# An antibody Fv against a DUF982 protein, substitution by substitution

The target was a small DUF982 domain-containing protein from Phyllobacterium. Its site spanned an arginine-rich N-terminus, nearby strands and loops, a helix edge and the C-terminal tail.

Target sequence: MRRLRFESVTVETRHVGRYRVIASVDAAADFLAHDWPTEKGPIHLRARIACLDALENALSADEAREAFIEAAKESGILIRDDR

Starting Fv: VH: EVQLVESGAEVKKPGSSVKVSCKASGGTYTHYIDTWVRQAPGQGLEWVGGFLNIIGIPNYAQKFQGRVTITADESTSTAYMELTSLTSEDTAVYYCARVIHTAEELKYPWGQGTLVTVSS VL: DIQLTQSPSSLSASVGDRVTITCQASQDISFSLNWYQQKPGKAPNLLIYDADILKTGVPSRFRGSGSGTDFTFTISSLQPEDIATYYCQQGFETIYTFGQGTRLEIK

Predicted complex (target, then binder):
Amino acid sequence: MRRLRFESVTVETRHVGRYRVIASVDAAADFLAHDWPTEKGPIHLRARIACLDALENALSADEAREAFIEAAKESGILIRDDR
Amino acid sequence: EVQLVESGAEVKKPGSSVKVSCKASGGTYTHYIDTWVRQAPGQGLEWVGGFLNIIGIPNYAQKFQGRVTITADESTSTAYMELTSLTSEDTAVYYCARVIHTAEELKYPWGQGTLVTVSS
Amino acid sequence: DIQLTQSPSSLSASVGDRVTITCQASQDISFSLNWYQQKPGKAPNLLIYDADILKTGVPSRFRGSGSGTDFTFTISSLQPEDIATYYCQQGFETIYTFGQGTRLEIK
């Protein structure tokens, strides 16, 4: 299995108080497709496309990470380090 | 490289509490989980709980809910695990570990372990 | 909490043998499964993470595979220094669990 690693992103899950630490394009793609905890918006679709493009070497891992972050922001599940 | 050093061995009476410390040095990572794992003599590894630093909230194994408190002090780079209402079944080596997801690989340094003995 | 069941609980094998250990999760955990080696008196040591990725410096005779609920750890040619207890551990969400362990001995 091909895993393009990136600096981790932490998101909420369907289980309140539980989180996922996403550190690869493969993990991001799987979460977007199977484990997304809320309604899927248009930025969610863009993130899925970005992850597929990265797995085909048409986009960098960091660009897919940025798209994943934007989808997480749209759905209100991104955990930020702003303490 | 991150190194974890735990507090010294402890002998406790049943019904009391223990608090083990874990001091981190040698690295600067912004996202990690300070985790605690115990191992009773001759037994397997048992996850006790973890503290996700960016949220500031611990998660505990169901078995320990209500008896364990995991905290962290960022100013001293020290994590703590407190276990209350001790019984002889809590006799174990208590390891701290730090889970660090980096772009290169998963890093998972472990402390040396703290033996906690519960006897009358 | 997600339960992990390892099989077998113990085994003996000869140097050069292929060794296989399995780990079954109580729910789909994608590829979020790690394998650890623990030698007596030492802290556990991470060998494999995310089901099949060898940690830097781990000999290539160690391999992992699987996803979902069924995972396999293999030593392709057992060496004397591989005497240890092996654990699977899931990191799917921030509530972790370990399998019960597999004690490996050399005949």

Every structure and outcome here was computed, and none came from a binding measurement. Numbering is sequential along each chain. Antibody residues are labelled heavy or light, and all others belong to the target. Each step was built on and compared with the current lead, initially the starting Fv.

## Heavy CDR3 and the light chain around the N-terminus

Step 1, heavy H101→L, scored far below the starting design. The histidine had rested against V21, and with leucine no reliable complex emerged. The ring's shape or polarity may have mattered.

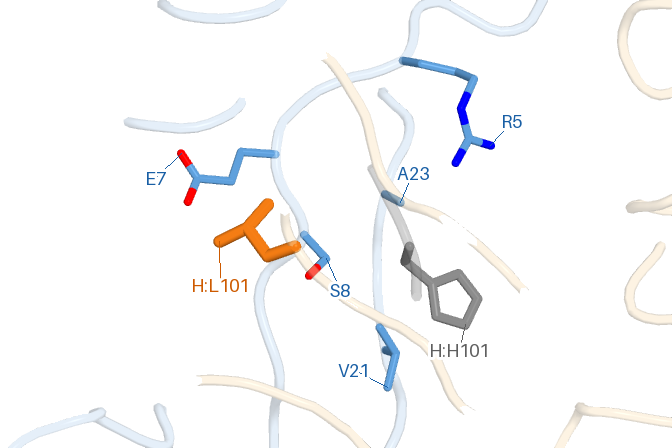
Heavy H101→L overlaid on the earlier pose, with the old side chain gray, the new one orange and target residues, including V21 and A23, blue. Each close-up shows one of several predicted models, with close polar atoms joined by dashes; the description keeps to bonds found in a majority of the models.

Step 2 combined heavy T30→M with light F31→Y, Y49→E and D50→E, and was strongly disfavored by the calculation. Heavy M30 stayed peripheral, while light Y31 kept R3 but lost D26 and A27. Light E49 gained a salt bridge to R5, but light E50 lost the aspartate's bridge to R5 and backbone hydrogen bond to R3.

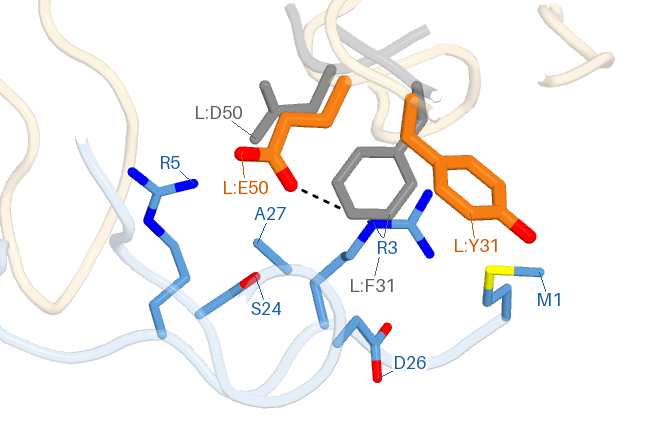
Light F31→Y and D50→E near R3, R5, D26 and A27.

Heavy T102→E, step 3, was predicted to bind much more weakly. The backbone hydrogen bond to R5 disappeared, and glutamate only grazed that arginine despite its complementary charge.

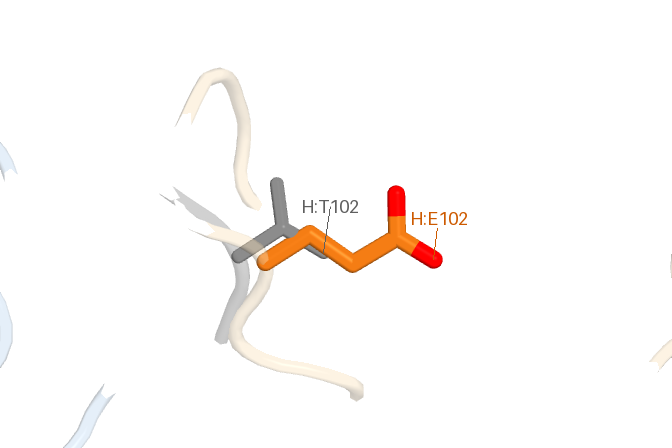
Heavy T102→E, with no target residue close enough to draw.

## The light-chain loops at R3 and R18–R20

Step 4 paired heavy G56→D with light T94→R and underperformed badly in silico, giving no dependable pose. Heavy G56 had merely brushed R83, whereas light T94 had lain against Y19 and hydrogen-bonded to its backbone. An arginine so near R18 and R20 may have been repelled.

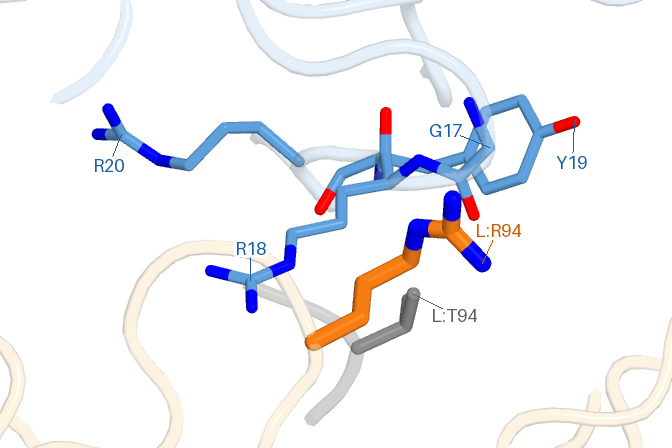
Light T94→R overlaid on the earlier pose beside R18, Y19 and R20.

With light D50→V and I53→F, step 5 was expected to be a far weaker binder. Light D50 had engaged R3 and R5, and light I53 had leaned on R3. The variant could not be placed confidently, perhaps because it removed an acid from a basic patch.

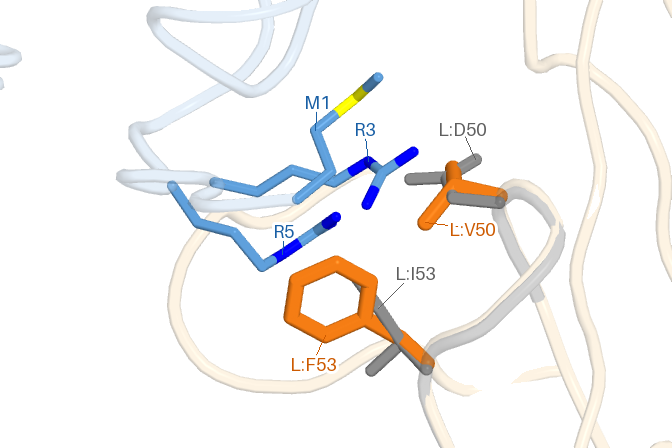
Light D50→V and I53→F overlaid on the earlier pose near M1, R3 and R5.

Step 6 introduced light I53→D, F92→E, E93→H and T94→L, and scored far below the current lead. The original residues had touched R3, T13, H15 and R18 through R20. No trustworthy pose remained to show which substitution mattered.

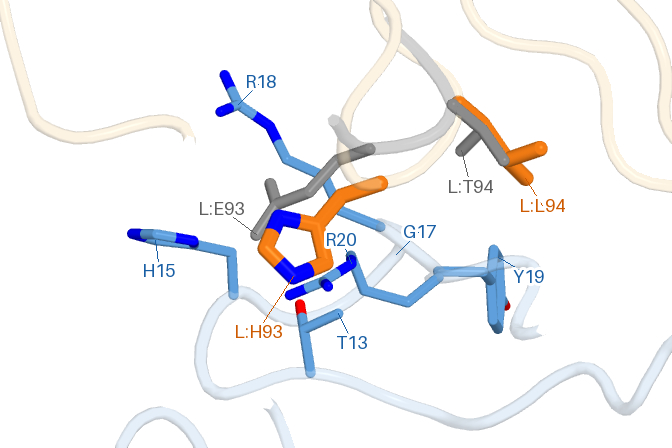
Light E93→H and T94→L overlaid on the earlier pose near H15, R18 and Y19.

The calculation treated step 7, light E93→D, as heavily disfavored, and the pose was uncertain. Glutamate had salt-bridged R18, hydrogen-bonded to H15 and nestled against T13 and R20. Aspartate keeps the charge but is one carbon shorter, suggesting that reach mattered.

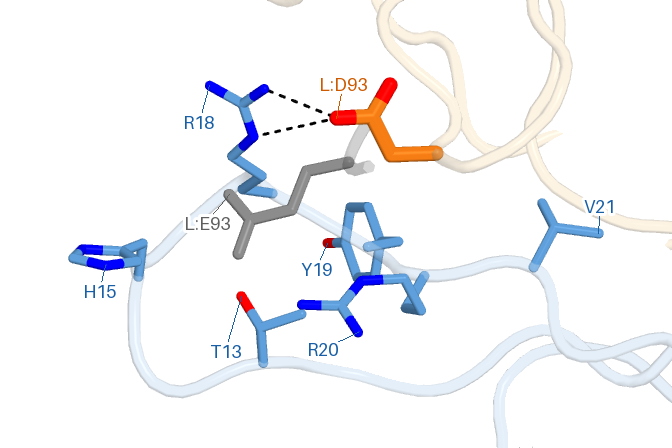
Light E93→D among T13, H15, R18 and R20.

## Heavy CDR1, CDR2 and the flanks of the site

Step 8, heavy N59→L, outperformed the starting design in silico and became the current lead. Leucine gave up a hydrogen bond to the G17 backbone and hardly touched the target, so the contacts did not explain the gain.

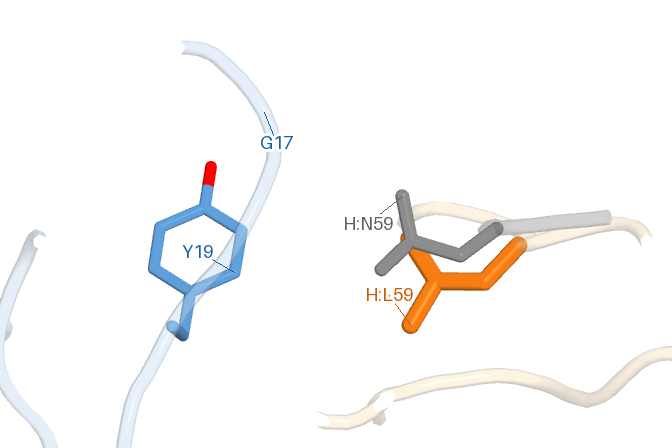
Heavy N59→L beside G17 and Y19.

Heavy H31→Y and T102→I, step 9, were together predicted to bind much more weakly. Tyrosine settled against D81, which histidine had only skimmed, and isoleucine kept the backbone hydrogen bond to R5. The cost may have arisen elsewhere, as heavy I54 lost D81 and light F31 lost A27.

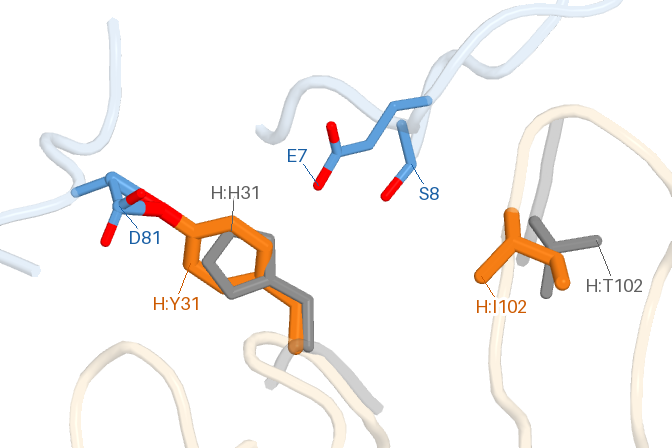
Heavy H31→Y and T102→I, shown with E7, S8 and D81.

Step 10 joined heavy H31→K and K107→I with light S32→L and I53→D. It was predicted to bind more tightly, and all four were carried forward. Heavy K31 formed salt bridges with E7 and D81 and hydrogen-bonded to the S8 backbone, despite the like charge of nearby R65. Light D53 turned simple contact with R3 into a salt bridge. Light L32 just reached R20, and heavy I107, like the lysine before it, made no lasting contact. Better charge pairing was a plausible cause, though no substitution was tested alone.

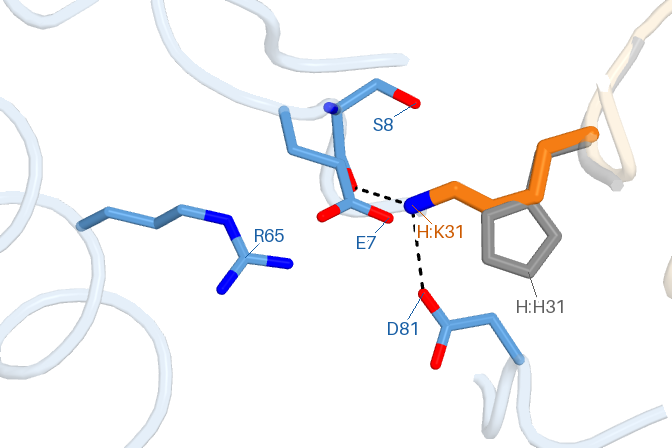
Heavy H31→K among E7, S8, R65 and D81.

In step 11, light F31→D and Y49→G scored far below the new lead. Aspartate bridged to R2 and R5, but the phenyl ring's contacts with R3, D26 and A27 vanished, as did the tyrosine's with R5. Light D50 and D52 also lost their bonds to R3, and heavy I54 traded T10 for R80. The new charge pairs apparently could not compensate.

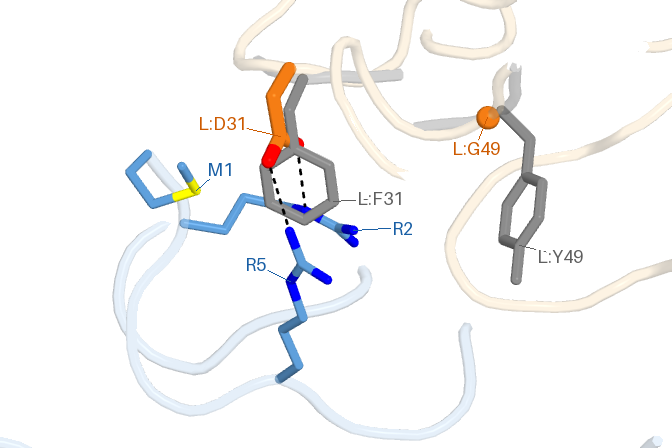
Light F31→D and Y49→G near R2 and R5, with the old binder overlaid on the new pose.

Step 12, heavy L52→Y and A103→E, underperformed by a wide margin in silico. Leucine's contact with Y19 and alanine's with F6 were lost, the pose shifted, and heavy K31 let go of E7 and S8. Either larger, more polar side chain may have fitted poorly against its aromatic partner.

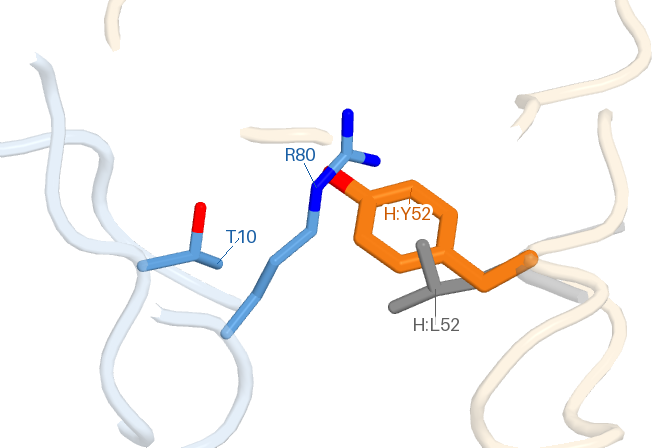
Heavy L52→Y near T10 and R80, with the old binder overlaid on the new pose.

Step 13 made heavy P58→A and the reversion heavy L59→N. The result was expected to be a stronger binder and became the current lead. Asparagine regained its bond to the G17 backbone, heavy I54 lost I79, and heavy position 58 still made no steady contact. Since leucine had been favored in step 8, the restored bond was an incomplete explanation. Removing the neighboring proline may have changed what the loop preferred.

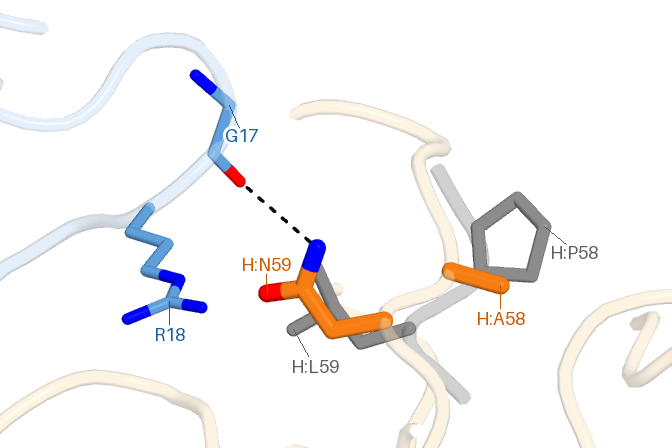
Heavy L59→N and P58→A near G17 and R18.

## The light chain at R20 and the N-terminal arginines

Step 14, heavy N59→S with light F92→D, was strongly disfavored by the calculation. Serine lost the G17 hydrogen bond. Aspartate salt-bridged R20, replacing phenylalanine's close contact and backbone hydrogen bond there. Nearby, light E93 slipped off R20 and light T94 lost a hydrogen bond to Y19, suggesting a wider disturbance of the loop.

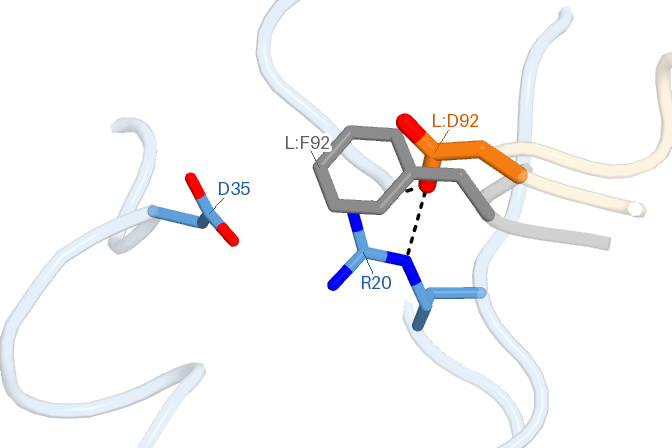
Light F92→D beside R20 and D35.

Light L32→I and D53→S, step 15, scored about level with the current lead and were not kept. Light L32 had only grazed R20, and in this lead light D53 merely brushed M1, R2 and R3, so there was probably little to lose.

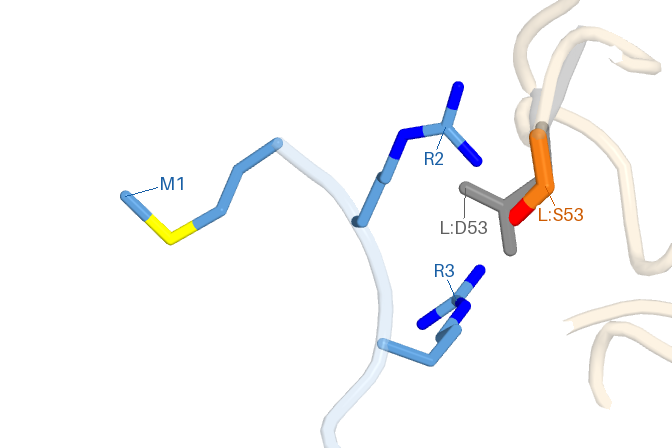
Light D53→S near M1, R2 and R3.

Step 16 combined heavy E104→A with light F31→V, F92→L and E93→S, and was predicted to bind far more weakly. No convincing complex formed. Heavy E104 had been marginal, but the light residues had covered R3, D26, A27 and the surface around R18 and R20, which smaller side chains presumably could not do.

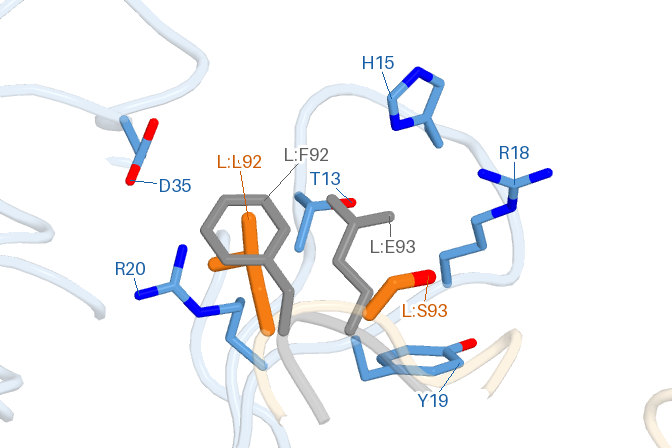
Light E93→S and F92→L overlaid on the earlier pose near T13, H15, R18 and R20.

Light Y49→E on its own, step 17, greatly underperformed in silico. This framework position exchanged a hydrogen bond to R2 for a salt bridge with R5, while light E93 lost its hydrogen bond to T13. R5 already had a partner in light D50, so another acid may have added little.

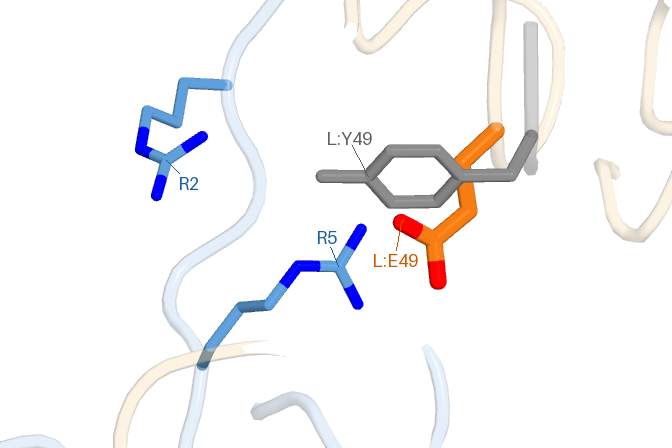
Light Y49→E beside R2 and R5.

Step 18, heavy A103→W with light D53→Y, was expected to be a weaker binder. Tryptophan kept the contact with F6, while tyrosine lay against R2 and R3 and hydrogen-bonded to the backbones of M1 and R3. These richer contacts left the decline unexplained.

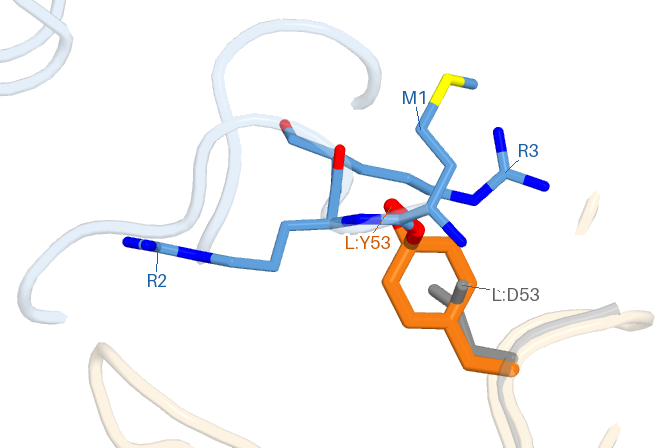
Light D53→Y beside M1, R2 and R3.

## The whole interface

The best design was the one from step 13, carrying heavy H31→K, P58→A and K107→I and light S32→L and I53→D. It scored far above the start, with a confidently predicted interface.

Final Fv: VH: EVQLVESGAEVKKPGSSVKVSCKASGGTYTKYIDTWVRQAPGQGLEWVGGFLNIIGIANYAQKFQGRVTITADESTSTAYMELTSLTSEDTAVYYCARVIHTAEELIYPWGQGTLVTVSS VL: DIQLTQSPSSLSASVGDRVTITCQASQDISFLLNWYQQKPGKAPNLLIYDADDLKTGVPSRFRGSGSGTDFTFTISSLQPEDIATYYCQQGFETIYTFGQGTRLEIK

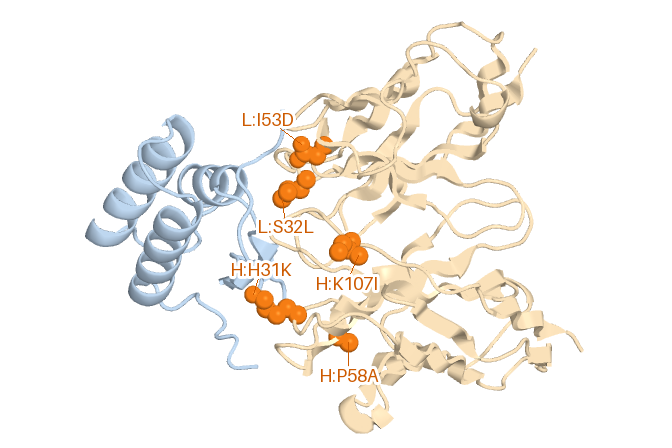
The final complex, with the target pale blue, the binder pale orange and side chains that differ from the start as orange spheres.

The predictions favored precisely placed charges: lysine at heavy 31 facing E7 and D81, aspartates at light 50 and 52 facing R5 and R3, and glutamate at light 93 reaching H15 and R18. Around them, the favored designs kept rings at light F31, Y49 and F92 and heavy H101. They also kept nonpolar heavy L52, I54, I55 and A103 against T10, Y19, I79 and F6, and backbone-level hydrogen bonds through heavy N59, heavy T102 and light T94.

Single substitutions argued most clearly against shortening light E93, putting leucine at heavy 101, or putting glutamate at heavy 102 or light 49. The other preferences rested on combined changes or modelled contacts. Above all, the target's many arginines did not make every acid welcome: each variant that traded a light-chain aromatic ring for one was predicted to bind far more weakly, even when it gained a salt bridge.